The target, a bacterial glycoside hydrolase family protein: MGDSYTVAQCKDILGDSLKEFETGMRTCMKQPDQVPSGAYVAFLSFTYNVGTGALCKSTLTRKLNSGDVVGACNALPKWDKAAGIRLPDLTKRRTAERALCLNGIRT

The starting binder, a nanobody: EVQLVESGGGLVQPGGSLTLSCAASGFTVSSYIMAWYRQAPGKKRELVAFIFFDGSPTYMDSVKGRFTISRDNAKNSVYLQMNSLRAEDTAVYYCAALKYIDTVDSWGQGTLVTVSS

Modelled complex:
């Protein structure tokens, strides 16, 4: 009886989950602390959605690691499919992530 | 060993509701993209819904607004709430786990849903 998590424990679990994806993302970035903040948040949003494995193998990561941050942002819309099927909800999300990414470079 | 076990299928009248469950063992559901597929007699297996790593759901147009996919990490389980069922929803429903967004790594054995008057 009473084996459910408290509100504070649930918040810690959710924070720990996001930290795991951030840690994974950083392992495949050459200079993660040099990524502009808006681009960083966009890449983390992407990584949390599709997983660290997809991020690390992506064209996004290759372009980022070669110094092409704009190109990395522009690689996001290509990730609009799951199991070979284009999903409008993914298209919408990737478009928003790209916009956040590009706006973050300017500031 | 990796296993996905579906349950909750059955016979239901049009307009009715069912909740399908998928219990996972041998892995943690939050470490995979989880999905429901279905296969009607004589048809190809088709995607119904995904739930991504961050818990974001997405649905095929044919079920959007009627079906809800959800995940319970504490029970290591995935659910499909099916409302406003129609005859064309009759199919064997499969739970699937995807390590990458393009490839199903594991399938359940399926649970039959029959929608009939």

The site combined target helices bearing F21, Y48, N49, V50, K57, L90 and R93 with a loop spanning W79 to L87. The binder reached it through CDR2, CDR3 and framework residues L47 and M60. Numbering is sequential along each chain, and residues below are the binder's unless marked as the target's. All structures and effects on binding were computed, not measured.

Trial 1 made F52S and T58S, and the modelled interface improved. F52 had rested against target N49, A82 and L90; the small serine instead hydrogen-bonded to the backbone of target Y48 and N49. Position 58 loosened its contact with target L87, while I33 gained packing against target V50. Both mutations entered the baseline, the best design so far.

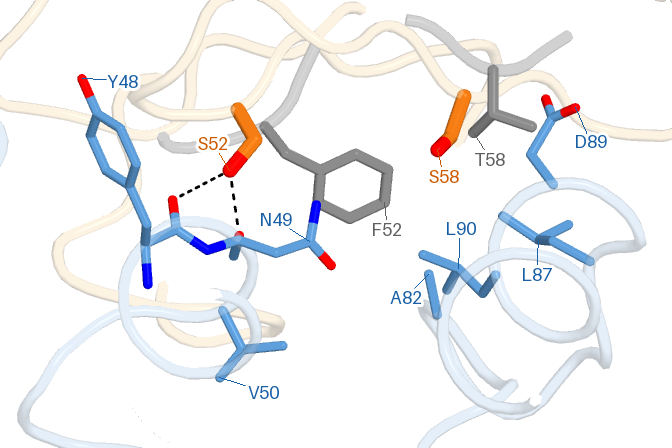
F52S and T58S near target Y48, N49 and L87, with old side chains gray, new ones orange and target residues blue. Dashes in these pictures mark polar contacts in a single prediction; the discussion ignores those that don't recur across predictions.

Trial 2, S52Y with S58P, came out far behind in the prediction. No reliable pose emerged. Tyrosine may have crowded the spot where serine bonded to the target backbone, or proline may have distorted CDR2.

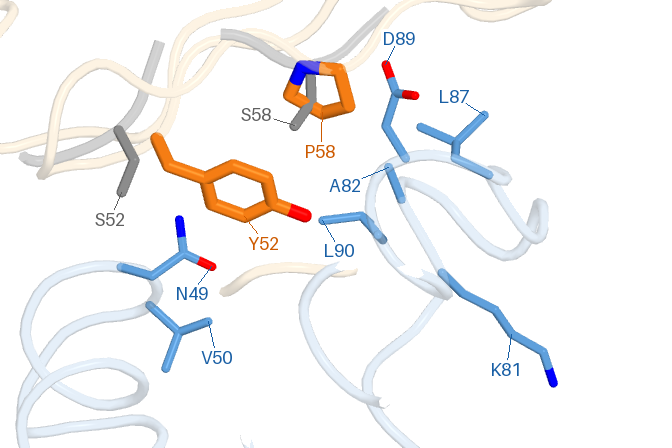
S52Y and S58P near target N49, A82 and D89.

In trial 3, Y59V and Y100W were computed to be unfavorable. Tryptophan kept tyrosine's packing against target G51, G53 and A54 but lost its packing and hydrogen bond with target K57. Position 59 also lost a backbone hydrogen bond to target D89. Either polar loss could have mattered.

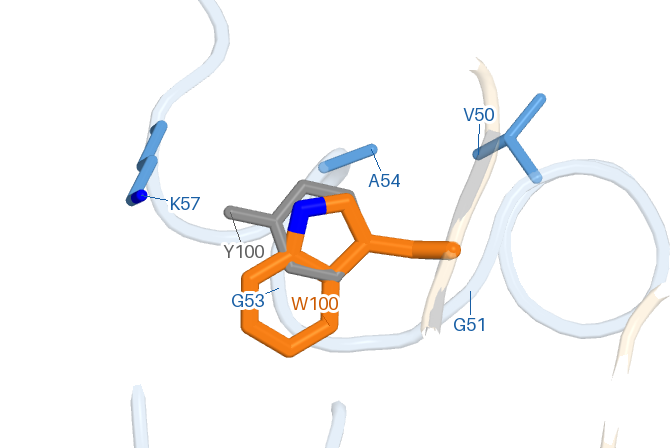
Y100W beside target G53, A54 and K57.

Trial 4 combined S52F, L98G, K99P and Y100D and was far inferior by the score. Position 52 traded hydrogen bonds for packing against target N49 and L90, and D100 held none of tyrosine's contacts. Positions 98 and 99 had no lasting contact before or after, but flexible glycine beside rigid proline may have reshaped CDR3.

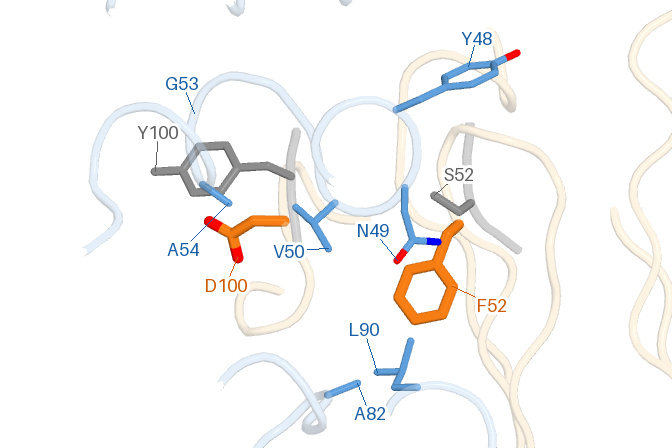
S52F and Y100D with target N49, A54 and L90.

D54Q, S56W and Y59V, in trial 5, were predicted to weaken binding greatly. D54 had formed a salt bridge with target R93, and S56 a hydrogen bond to it. The variant's placement was uncertain, but removing the charge and adding bulk plausibly disrupted that pairing.

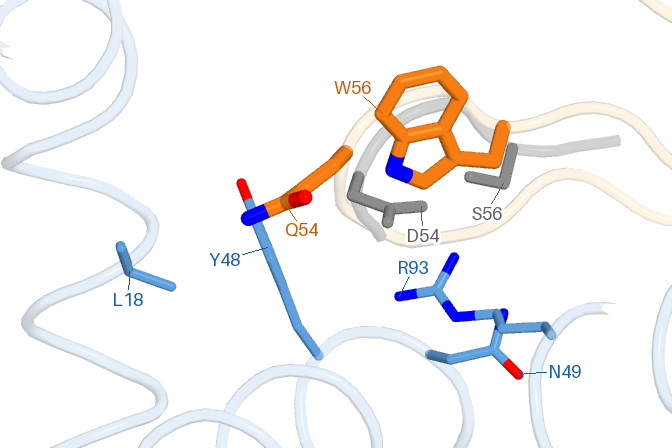
D54Q and S56W laid onto the earlier pose, near target Y48 and R93.

With P57R and D102M in trial 6, the modelled interface deteriorated sharply. P57 had only grazed target D89, whereas D102 had touched target A82 and hydrogen-bonded to the backbone of target A83. Without a dependable pose, the cause remained open.

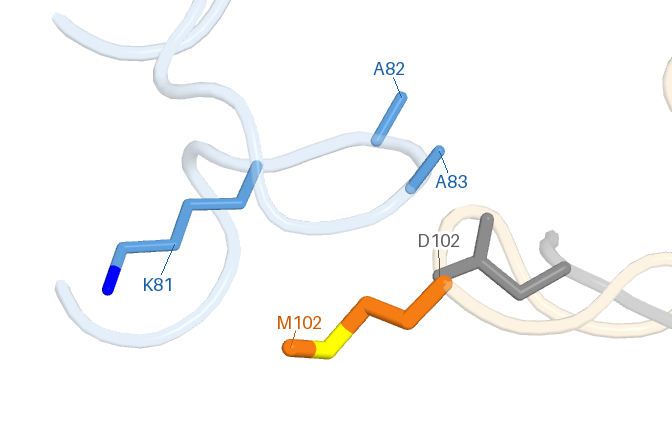
D102M beside target K81, A82 and A83.

Trial 7 introduced F50I, Y100D, D102T and T103G, which came out ahead in the prediction. Where tyrosine had lain along the target, D100 formed a salt bridge with target K57 and a hydrogen bond to the backbone of target A54. T102 exchanged contacts with target A82 and A83 for a hydrogen bond to target K57 and packing against target W79. I50 kept target A82 and swapped target L90 for L87, while G103 brushed target A83.

All four were carried forward. Y100D had made no stable contact in trial 4, so its value probably depended on the surrounding loop.

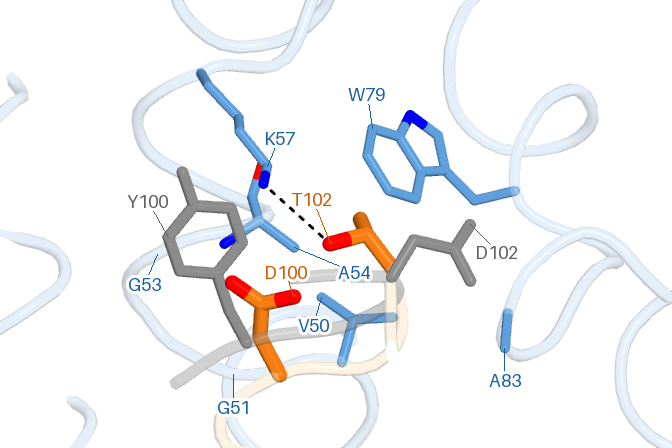
Y100D and D102T with target A54, K57 and W79.

Trial 8, S58I plus G103N, was computed to be strongly unfavorable. Isoleucine met the same target L87, D89 and L90 as serine, and N103 still only skimmed target A83, so these contacts explained little. Nearby, L47 and I50 lost packing against target A82, perhaps displaced by the added bulk.

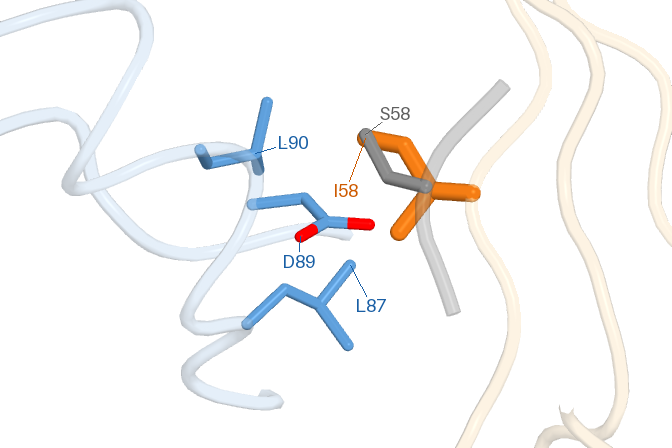
S58I against target L87, D89 and L90.

In trial 9, F53Y, D100Y and T102E proved inferior by the score. The pose shifted: position 53 left target F21, Y48, V50 and G51 to hydrogen-bond with target N49 and D89, and Y100 occupied much of the vacated patch. Positions 100 and 102 both lost their bonds to target K57, a cost the new contacts apparently did not repay.

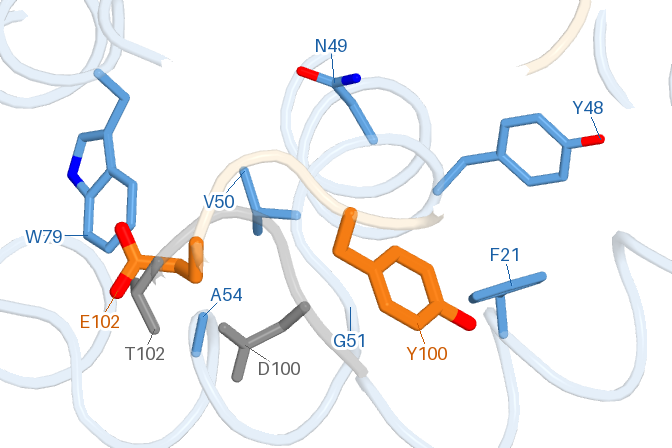
D100Y and T102E with target F21, V50, A54 and W79.

Y32R, S52F and K99P, in trial 10, were predicted to strengthen binding. The restored phenylalanine gave up serine's hydrogen bonds to target N49 and filled the space among target N49, A82 and L90. D54 gained a backbone hydrogen bond with target Y48, and S58 bonded to target D89. Positions 32 and 99 remained without lasting contact, so any contribution was presumably indirect. All three joined the baseline. Opposite mutations at position 52 had now each accompanied a gain, a reason not to credit one member of a set.

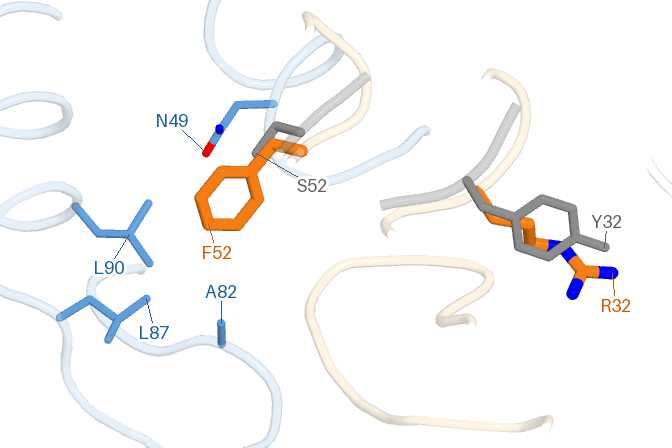
S52F and Y32R, shown with target N49, A82 and L90.

Trial 11 made the reversions I50F and T102D and fell behind in the prediction. F50 packed more fully against the target loop, and D102 formed a salt bridge with target K57. However, position 102 lost target W79, and D100 lost target A54. A new salt bridge thus did not guarantee a better design.

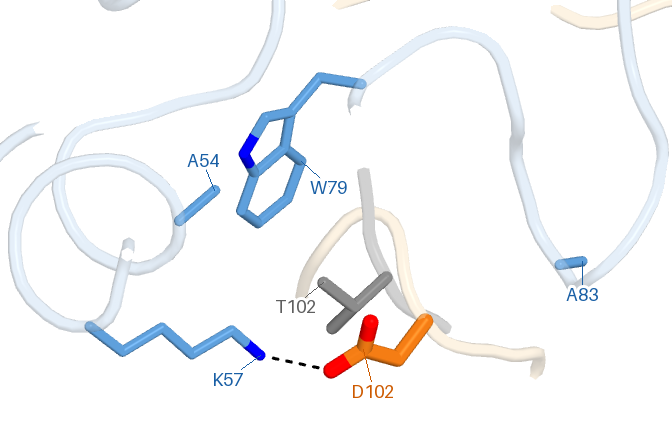
T102D near target A54, K57 and W79.

Trial 12 brought I33M, F52W, D54F and S58G, and the modelled interface deteriorated severely. No trustworthy pose was found. The mutations removed the side chains that had bonded to target R93 and D89, and tryptophan may have been too large for the space F52 filled.

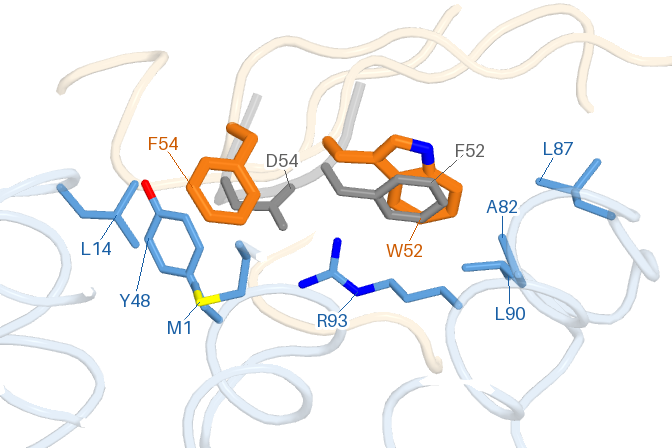
F52W and D54F with target Y48, L90 and R93.

In trial 13, D54M and S58K were far inferior by the score. The binder adopted a different pose, with M54 against target E22, T23 and R26, and K58 bonded to the backbone of target D33 and V35. Losing the acid beside target R93 and lengthening residue 58 may have undermined the original fit.

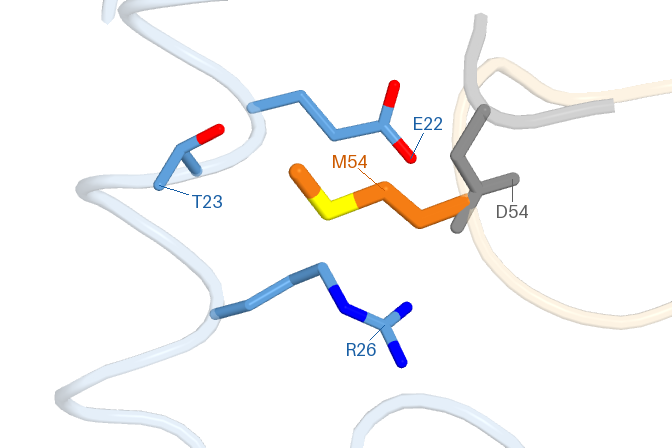
D54M near target E22, T23 and R26, with the old binder laid onto the new pose.

Trial 14, L98R with T102D, came out about level in the prediction. R98 packed against target A83, which leucine had merely brushed. D102 kept target W79 but lost the hydrogen bond to target K57, and I101 lost contacts with target K81, A83 and L90. Gains and losses may have cancelled, and the baseline stood.

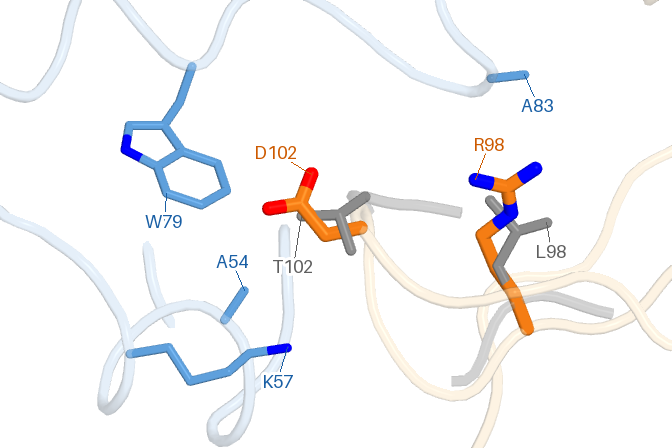
T102D and L98R with target K57, W79 and A83.

D54V, P57R and I101F, in trial 15, were predicted to weaken binding substantially. I101 had nestled among target V50, W79, K81, A82 and L90. The variant could not be placed reliably; a rigid ring may have overfilled that pocket, and valine could not preserve the salt bridge to target R93.

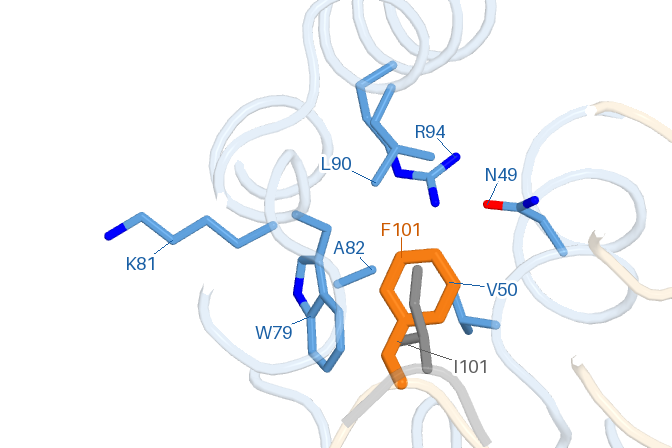
I101F among target V50, W79, A82 and L90.

Trial 16 paired F53M with S56A and was computed to be unfavorable. Methionine retained target F21 and G51 but lost target Y48 and V50, suggesting that a flat ring covered this patch better. Position 56 made only glancing contact either way, though its effect was not isolated.

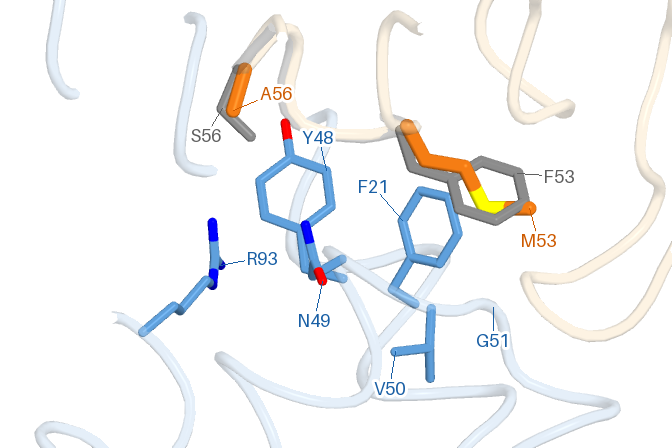
F53M and S56A with target F21, Y48, V50 and R93.

In trial 17, F53E, D54S, P57N and I101M came out far behind in the prediction. No credible pose remained. Likely liabilities included a charge facing the nonpolar patch at target F21, the lost salt bridge to target R93, and a more flexible side chain in the pocket I101 had filled.

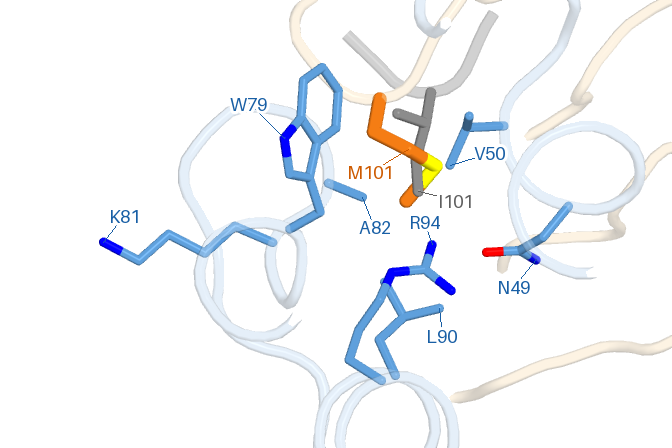
I101M among target V50, W79, K81 and L90.

The best design overall came from trial 10 and was far superior to the start by the score, with a confidently modelled interface. It carried Y32R, F50I, T58S, K99P, Y100D, D102T and T103G.

Its sequence: EVQLVESGGGLVQPGGSLTLSCAASGFTVSSRIMAWYRQAPGKKRELVAIIFFDGSPSYMDSVKGRFTISRDNAKNSVYLQMNSLRAEDTAVYYCAALPDITGVDSWGQGTLVTVSS

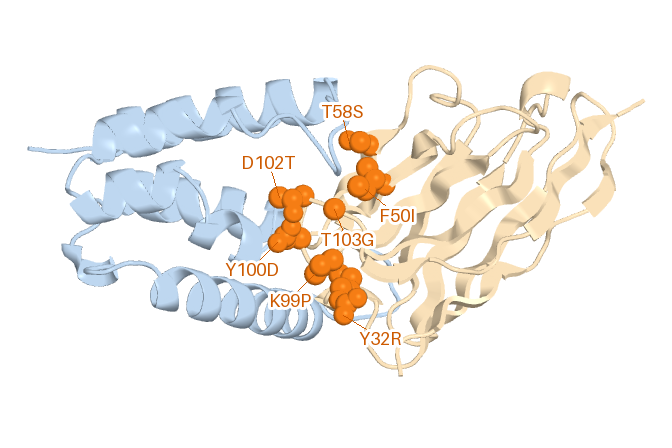
The final complex, with the target pale blue, the binder pale orange and side chains that differ from the start as orange spheres.

The predictions favored nonpolar packing flanked by acids paired with the target's basic residues. In CDR2, this meant phenylalanine at 53 over target F21 and V50, aspartate at 54 facing target R93, and a small polar residue at 58 beside target D89. Position 52 accepted phenylalanine or serine against target N49. In CDR3, they favored isoleucine at 101 between target V50 and W79, with aspartate at 100 and threonine at 102 engaging target K57. Framework L47 and M60 added hydrophobic contact with target I85.

The predictions disfavored every variant that replaced F53, D54, P57 or I101, put tyrosine or tryptophan at 52, or placed isoleucine, lysine, proline or glycine at 58. Because those mutations always came with others, they are best treated as likely hazards whose individual costs remain unknown.